# Antibody Fv substitutions against archaeal ribosomal protein uL29

Target, archaeal large ribosomal subunit protein uL29: MAIIRKSELKVIKVEEASNKLVELKKELMKYNAQIAIGTVPENAGKIREIKKTIARLNNKIMEAEKKR

Starting Fv: VH: EVQLVESGGGLVQPGGSLRLSCSASGFFFYITEMHWVRQVPGKGLVWISFTNQDGSDKAYADSVRGRFIISRDNAKNTLYLEMNNLRGEDTAVYYCARGWFYLDDWGQGTLVTVSS VL: DIQLTQSPDSLAVSLGERATINCKSSQSLSLGLGAPDDLNWYQQRPGQPPRLLIHWASTRASGVPDRFSGSGFGTDFTLTITSLQAEDVAIYYCQQTNNYPWTFGQGTKLEIK

Here is the predicted structure of the unmutated complex.
């Protein structure tokens, strides 16, 4: 169910992380649109996994910023 | 440390134009989504615009759409807000802020006063 | 547009006591079971820019003391400040990032009694 493997996350560069964040934001906006028209998303587990992945990518970017 | 510094505010007559700048340092500006938020003195916060990391995607609040243009220059680590056809209701402190999902760093703001 | 209404508009609380600020959304911010809602909290001290306190309903931002906590889901959210200190005098704003345009609550002014 993981959107990004832990091994991939470990070596991801900030540019790749940023691009993935944009992709995940667009996917979340699709779910937001479903909710806004009264449709219940059938894949709540994926929504949770997307937000978990976003948090991990943000942490990687913050770590890289501190190392500069 | 993250720093965002706005400049370019001032007094302008209705119908006039101003260009705000936001100078960024202490983070990877070129990968970060950027926003403008304004605050009328003594009033609450109002989001007005965002741009994604390369400037290819943008959104605006209805109150400024067609009059304000957000842009960025990643080589100069600078965010811009071009404000045209200014009105009295545009009088506010303008903040730049960064973030994809929440605004985790903000500048000190620059005051724009639109008055005859 | 999603409207956020905070309550109360202002409150005065004694040092060391607990403050509770509510935020109500005009439509649900819930994305599903177990997913954190798109509701953030900011602090703005007098003469300063806003500062992120809480994102996604309940996650404290880096450097924010644990006396600040967020809770709630759907349309009803709460910011709680325990052991109130003098530096907590500020205006507090909730914000939704569920859809554009992003919107803020009207603010809640917190003062020391």
């Amino acid at each position: 169910m993981a959107i990004i493997r832990k091994s991939e996350l470990k070596v991801i560069k900030v540019e790749e992380a940023s691009n993935k964040l944009v992709e995940l934001k667009k996917e979340l906006m699709k779910y937001n649109a479903q909710i806004a028209i009264g449709t219940v998303p059938e894949n709540a587990g994926k929504i949770r996994e997307i937000k978990k992945t976003i948090a991990r990518l943000n942490n990687k970017i913050m770590e890289a910023e501190k190392k500069r | 440390e993250v720093q965002l510094v706005e400049s370019g505010g001032g007094l302008v007559q209705p119908g006039g134009s101003l260009r705000l700048s936001c100078s960024a340092s202490g983070f990877f500006f070129y990968i970060t989504e950027m926003h403008w938020v304004r605050q009328v003195p003594g009033k609450g916060l109002v989001w007005i615009s965002f741009t994604n990391q390369d400037g290819s995607d943008k959104a605006y609040a209805d109150s400024v759409r067609g009059r304000f243009i957000i842009s960025r220059d990643n080589a100069k680590n600078t965010l811009y807000l071009e404000m045209n056809n200014l009105r009295g209701e545009d009088t506010a402190v303008y903040y730049c802020a960064r973030g994809w999902f929440y605004l985790d760093d903000w500048g000190q703001g620059t005051l724009v006063t639109v008055s005859s | 547009d999603i409207q956020l209404t905070q309550s109360p508009d202002s409150l005065a609380v004694s040092l060391g006591e607990r403050a509770t600020i509510n935020c109500k959304s005009s439509q649900s911010l819930s994305l599903g079971l177990g997913a954190p809602d798109d509701l953030n909290w900011y602090q703005q001290r007098p003469g300063q820019p806003p500062r992120l306190l809480i994102h996604w309903a309940s996650t404290r931002a880096s450097g924010v003391p644990d006396r600040f906590s967020g809770s709630g889901f759907g349309t009803d959210f709460t910011l709680t400040i325990t052991s109130l200190q003098a530096e907590d005098v500020a205006i507090y704003y909730c914000q939704q990032t569920n859809n554009y345009p992003w919107t803020f609550g009207q603010g809640t002014k917190l003062e020391i009694k």

The site was almost entirely helical. The heavy chain covered target Val14, Glu15, Ser18 and Leu21, along with a stretch from Ile54 to Arg68. The light chain met target Met29, Asn32, Ile35, Ile47 and Lys51, and both chains reached target Lys25 and Ile54. Residues are numbered sequentially along each chain, not by an antibody convention.

All structures and binding outcomes here were predicted by a computational model, and none was measured experimentally. Each trial made one substitution in the working design, the best design up to that point, and was compared with it.

## Trial 1: heavy-chain Y30H

Predicted affinity rose with Y30H in CDR-H1, and the substitution entered the working design. Heavy-chain Tyr30 had hydrogen-bonded to target Glu15 and packed against it. The smaller histidine kept the bond without the packing, while light-chain Leu31 traded contact with target Asn32 for Lys51. A compact polar ring apparently sufficed beside the glutamate, although these contacts did not clearly explain the gain.

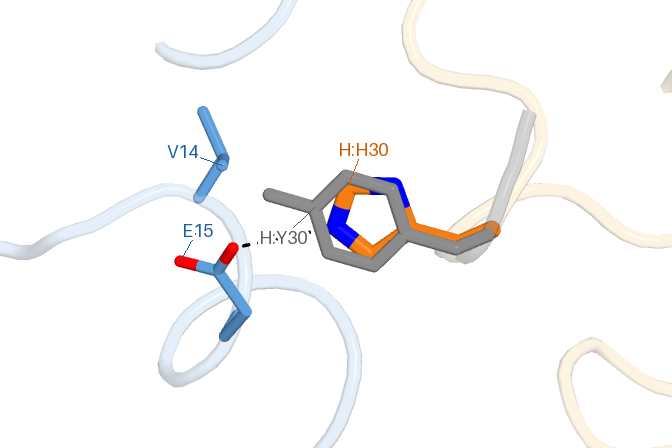
Heavy-chain Y30H beside target Val14 and Glu15, with the old side chain in gray, the new one in orange and target residues in blue. Throughout, dashed lines are the polar contacts of just the one model drawn; only those that persist from model to model count as bonds in the text.

## Trial 2: light-chain Y100D

With Y100D in CDR-L3, predicted affinity fell sharply, and tyrosine was kept. Light-chain Tyr100 had hydrogen-bonded to target Lys25, whereas the variant could not be placed reliably on the target. Aspartate can pair with lysine, but it is much shorter than tyrosine and may have failed to reach.

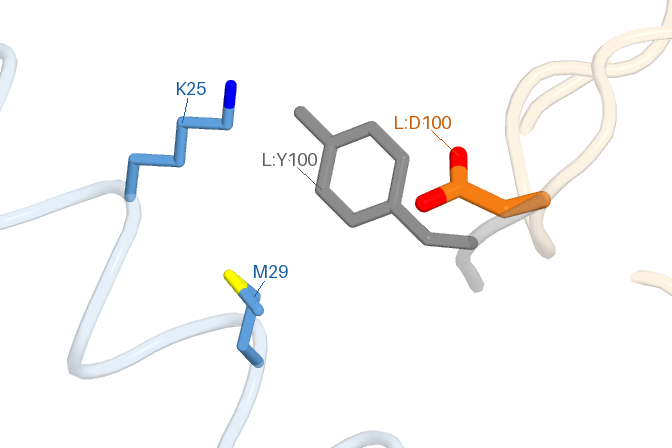
Light-chain Y100D with target Lys25 and Met29.

## Trial 3: heavy-chain F28R

The CDR-H1 substitution F28R was expected to give a much weaker binder and was dropped. Heavy-chain Phe28 had nestled among target Val14, Ala64, Glu65 and Arg68, with a backbone hydrogen bond to Glu65. No dependable binding geometry emerged for the variant. Despite the glutamate nearby, this patch probably suited a flat nonpolar ring better than a flexible charged chain.

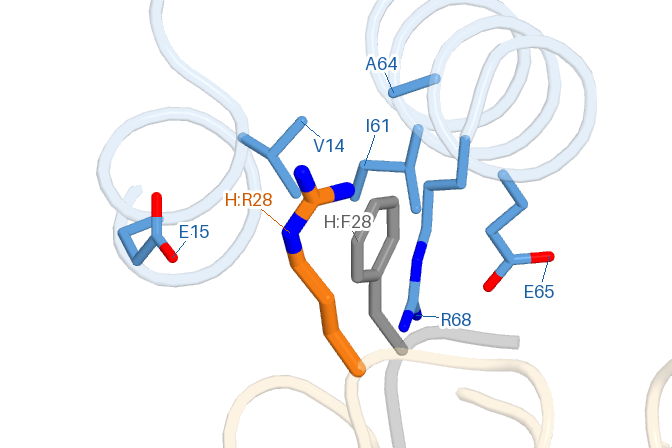
Heavy-chain F28R among target Val14, Glu15, Ile61, Ala64, Glu65 and Arg68.

## Trial 4: light-chain L33K

Predicted affinity fell with L33K in CDR-L1, so leucine stayed. Both light-chain Leu33 and its replacement only grazed target Ala44, leaving the loss unexplained by contacts. One possibility was that added positive charge was unwelcome in a loop facing target Arg48 and Lys51.

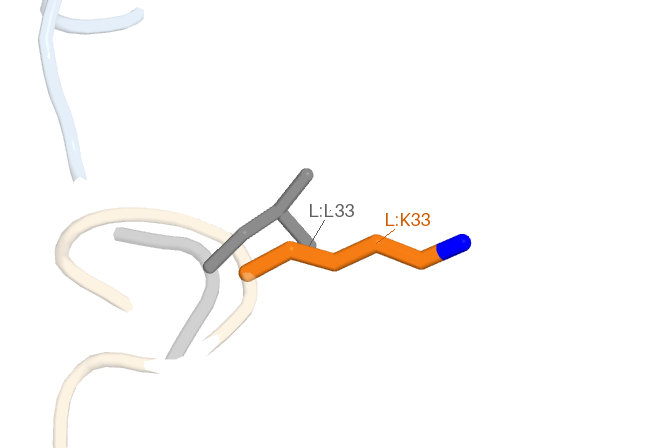
Light-chain L33K, with no target residue near enough to be drawn.

## Trial 5: light-chain Y100W

The Y100W variant was expected to be a weaker binder and was set aside. The hydrogen bond from light-chain Tyr100 to target Lys25 disappeared, and tryptophan merely brushed Lys25 and Met29. Heavy-chain Trp100 also lost its packing against target Val22, as did light-chain Leu31 against target Lys51. Together with the aspartate result, this suggested that the position needed an oxygen held at tyrosine's reach, which neither charge nor aromatic bulk replaced.

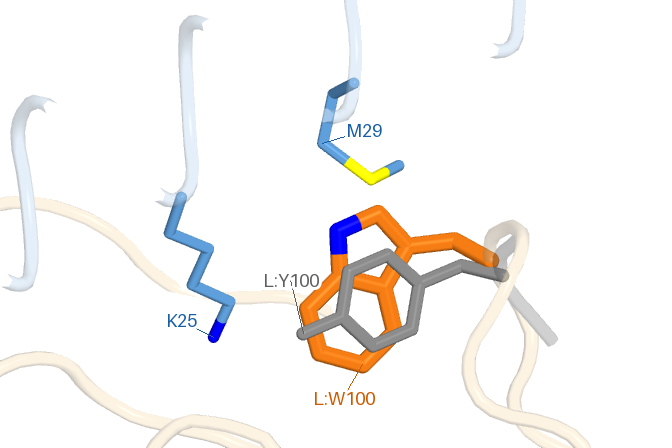
Light-chain Y100W near target Lys25 and Met29.

## Trial 6: heavy-chain I31V

I31V in CDR-H1 raised predicted affinity and was carried forward. Like the isoleucine before it, heavy-chain Val31 lay against target Val14, Glu15, Ser18 and Ile61. Nearby, heavy-chain His30 gained packing against target Glu15, and heavy-chain Gln53 gained a hydrogen bond to target Asn19. Valine keeps isoleucine's branched, nonpolar character with one carbon fewer, which may have let its neighbors settle closer to the helix.

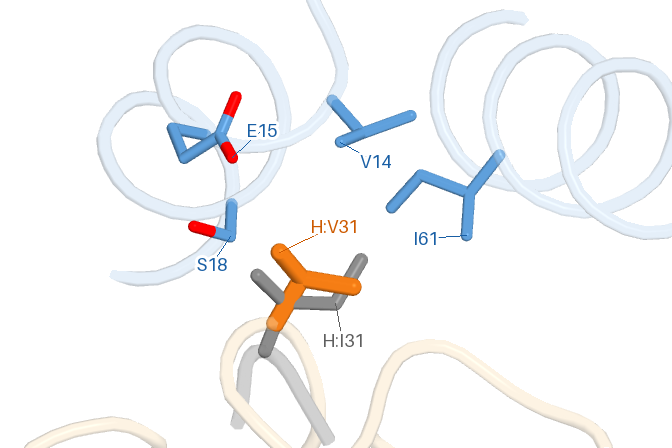
Heavy-chain I31V with target Val14, Glu15, Ser18 and Ile61.

## Trial 7: heavy-chain Y102F

Predicted affinity held about level with Y102F in CDR-H3, and the working design was unchanged. Removing the hydroxyl of heavy-chain Tyr102 removed its hydrogen bond to target Asn58, leaving only a glancing contact. That bond seemed to contribute little, perhaps because water could satisfy both partners equally well.

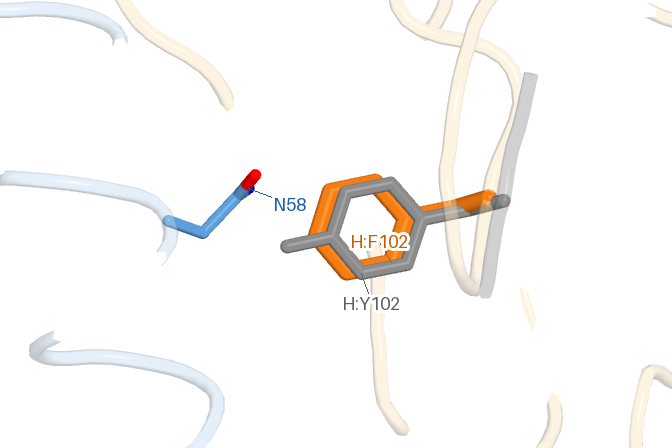
Heavy-chain Y102F beside target Asn58.

## Trial 8: heavy-chain F101M

F101M in CDR-H3 caused a steep fall in predicted affinity and was discarded. Heavy-chain Phe101 had packed against target Lys25 and Ile54, whereas methionine met Leu28 instead. Heavy-chain Trp100 picked up target Lys25, Leu28 and Met29, but heavy-chain Val31 lost target Val14 and Glu15, and heavy-chain Phe27 lost its backbone hydrogen bond to target Arg68. The rigid ring may have set the seating of the whole heavy chain in a way that flexible methionine could not.

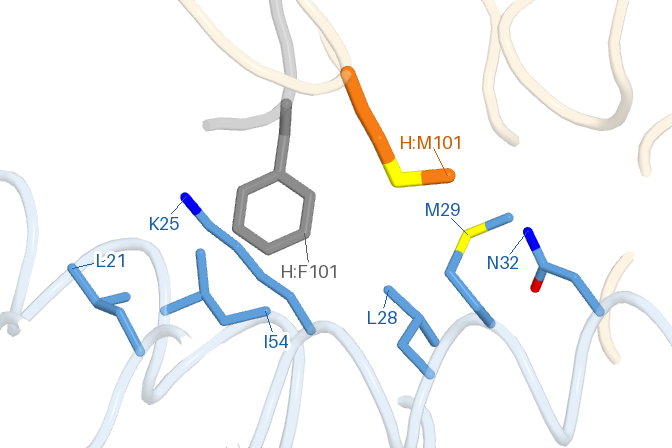
Heavy-chain F101M among target Leu21, Lys25, Leu28, Met29, Asn32 and Ile54.

## Trial 9: light-chain N99Y

The N99Y variant in CDR-L3 was expected to bind about as well as the working design and was not adopted. Light-chain Asn99 had made no consistent contact. Tyrosine hydrogen-bonded to the backbone of target Asn32 and rested against Asn32 and Ala36. Light-chain Leu31 gained packing against target Asn32 while light-chain Asn98 lost it, so the new interactions may partly have displaced existing ones.

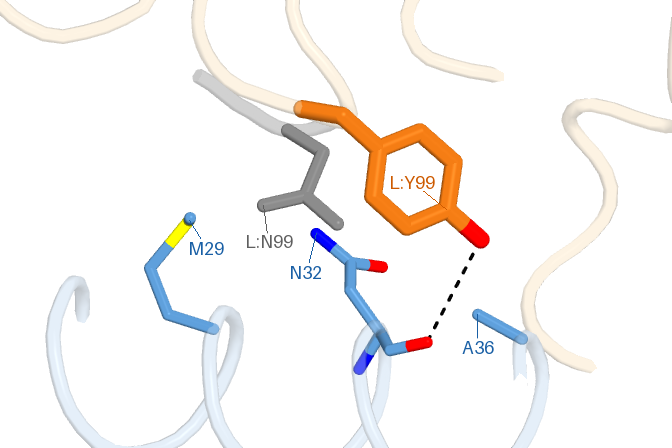
Light-chain N99Y with target Met29, Asn32 and Ala36.

## Trial 10: heavy-chain Q53G

Predicted affinity fell far with Q53G in CDR-H2, and glutamine was retained. Heavy-chain Gln53 had packed against target Ser18 and hydrogen-bonded to Asn19, while glycine made no lasting contact. Heavy-chain His30 also lost its packing against target Glu15, and heavy-chain Val31 came away from target Val14 and Glu15. Removing the side chain probably loosened both loops along this helix.

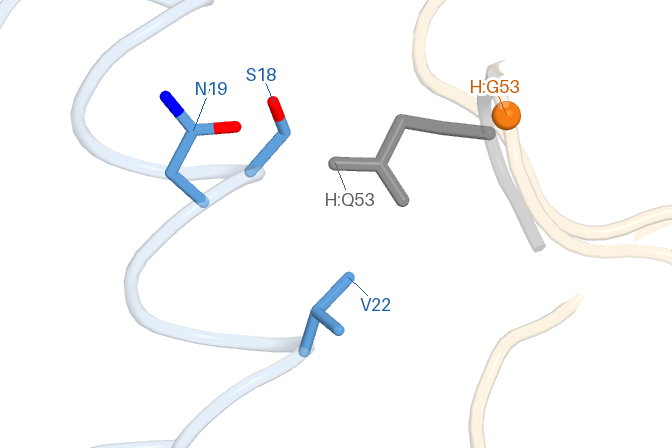
Heavy-chain Q53G near target Ser18, Asn19 and Val22.

## Trial 11: heavy-chain Q53E

The Q53E variant was expected to be a far weaker binder and was rejected. Heavy-chain Gln53 had engaged target Ser18 and Asn19, but the glutamate complex was too uncertain for contacts to be assigned. Glutamate has nearly the same shape, yet it carries a charge and cannot donate a side-chain hydrogen bond. The neutral amide therefore seemed important, possibly also because target Glu15 lay along the same helix face.

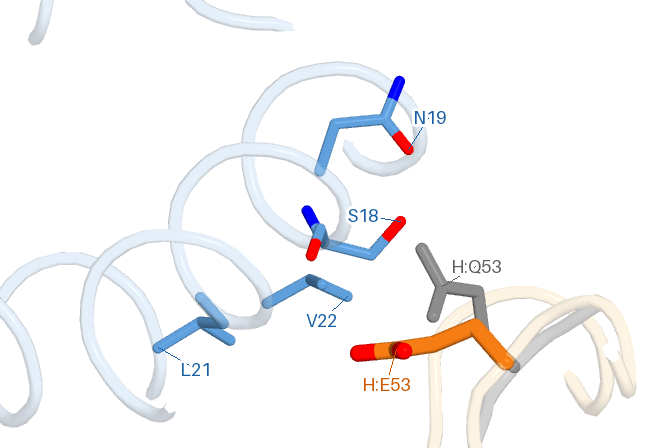
Heavy-chain Q53E laid onto the earlier design's pose, with target Ser18, Asn19, Leu21 and Val22.

## Trial 12: heavy-chain F27L

F27L in CDR-H1 left predicted affinity essentially unchanged, and phenylalanine stayed. Leucine preserved the packing of heavy-chain Phe27 against target Glu65 but lost the backbone hydrogen bond to Arg68. Heavy-chain Asp104 gained contact with target Met62, and heavy-chain Gln53 lost its bond to target Asn19. The ring thus appeared dispensable, and that Asn19 bond alone was unlikely to explain the importance of glutamine.

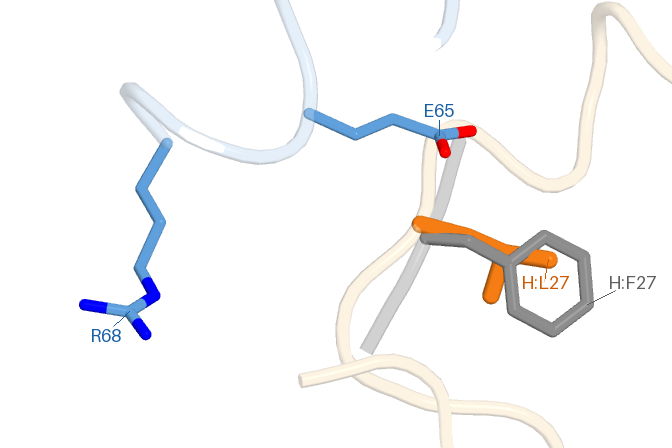
Heavy-chain F27L beside target Glu65 and Arg68.

## Trial 13: heavy-chain G26H

Predicted affinity hardly moved with G26H in CDR-H1, which was not kept. Heavy-chain Gly26 had only skimmed target Arg68, and histidine found no regular partner. At this edge of the site, the added side chain probably faced solvent.

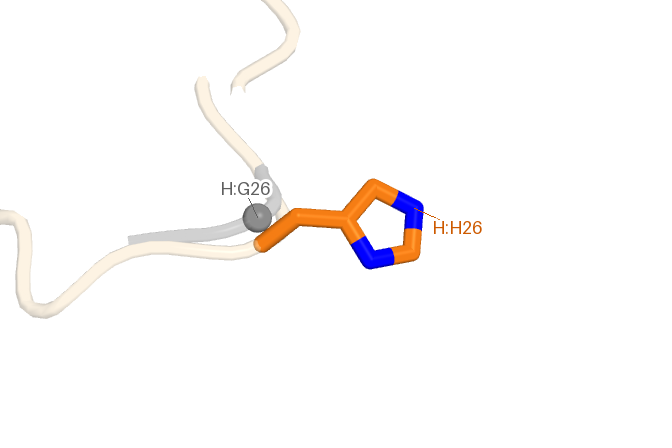
Heavy-chain G26H, with no target residue close enough to be shown.

## Trial 14: heavy-chain Y102W

The Y102W variant was expected to be a stronger binder and became the working design. Tryptophan gave up the hydrogen bond from heavy-chain Tyr102 to target Asn58 and touched that residue only lightly, while heavy-chain Asp104 gained packing against target Met62. The larger ring may have reshaped or steadied CDR-H3. The contacts did not settle this, since the Met62 contact had also appeared with F27L without a net gain.

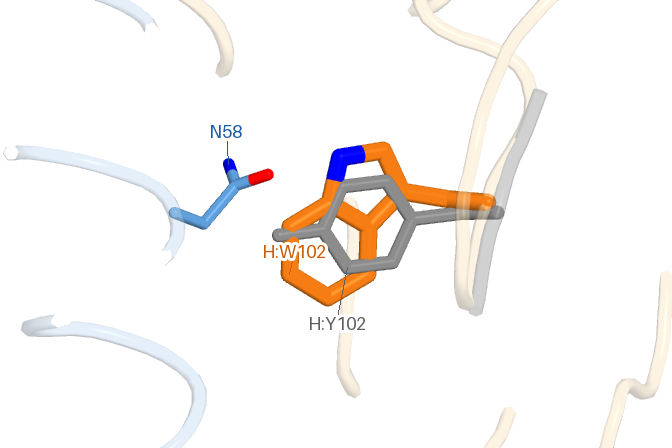
Heavy-chain Y102W beside target Asn58.

## Trial 15: heavy-chain F101Y

With F101Y, predicted affinity fell, and phenylalanine remained. Tyrosine kept the contact of heavy-chain Phe101 with target Lys25 but exchanged Ile54 for Leu28. Its hydroxyl may have fitted poorly in these largely nonpolar surroundings. Methionine had also lost target Ile54, suggesting that this contact mattered.

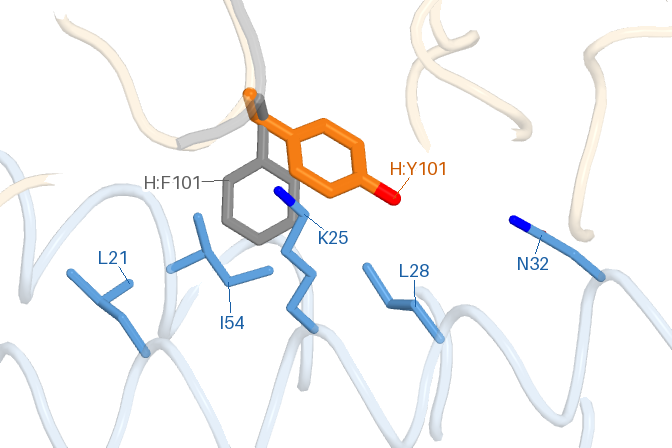
Heavy-chain F101Y among target Leu21, Lys25, Leu28, Asn32 and Ile54.

## Final design

The best design combined heavy-chain Y30H, I31V and Y102W with the original light chain, and was expected to be a much stronger binder than the starting Fv.

Final Fv: VH: EVQLVESGGGLVQPGGSLRLSCSASGFFFHVTEMHWVRQVPGKGLVWISFTNQDGSDKAYADSVRGRFIISRDNAKNTLYLEMNNLRGEDTAVYYCARGWFWLDDWGQGTLVTVSS VL: DIQLTQSPDSLAVSLGERATINCKSSQSLSLGLGAPDDLNWYQQRPGQPPRLLIHWASTRASGVPDRFSGSGFGTDFTLTITSLQAEDVAIYYCQQTNNYPWTFGQGTKLEIK

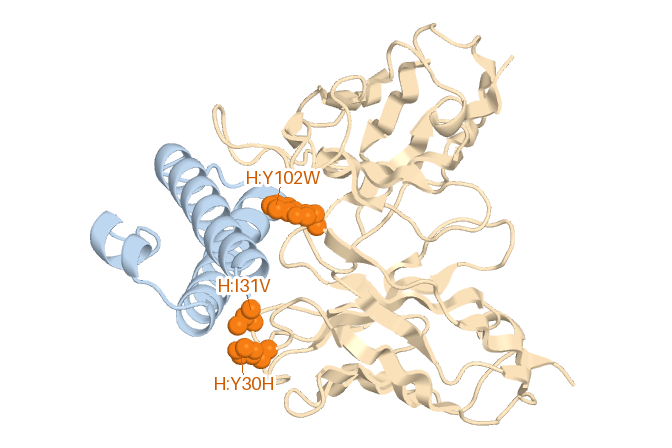
The final complex, with the target in pale blue, the binder in pale orange and the side chains changed by heavy-chain Y30H, I31V and Y102W as orange spheres.

## What this target wanted from a binder

The predictions favored phenylalanine at heavy-chain 28, against target Val14 and Ala64, and at heavy-chain 101, against target Lys25 and Ile54. They also favored neutral polar groups with enough reach: heavy-chain Gln53 beside target Ser18 and Asn19, and light-chain Tyr100 at target Lys25. Salt bridges joined heavy-chain Glu33 to target Lys25, heavy-chain Arg98 to target Glu65, and light-chain Asp38 to target Lys51, although no trial tested them.

Predicted gains came from fairly conservative heavy-chain changes: a smaller polar ring at 30, a smaller branched side chain at 31 and a larger aromatic at 102. The substitutions tried at heavy-chain 26 and 27 and light-chain 99 made little difference.

The predictions argued against arginine at heavy-chain 28, glycine or glutamate at heavy-chain 53, methionine or tyrosine at heavy-chain 101, lysine at light-chain 33, and aspartate or tryptophan at light-chain 100. Each substitution that introduced a full charge lowered predicted affinity, even where an opposite charge lay nearby on the target.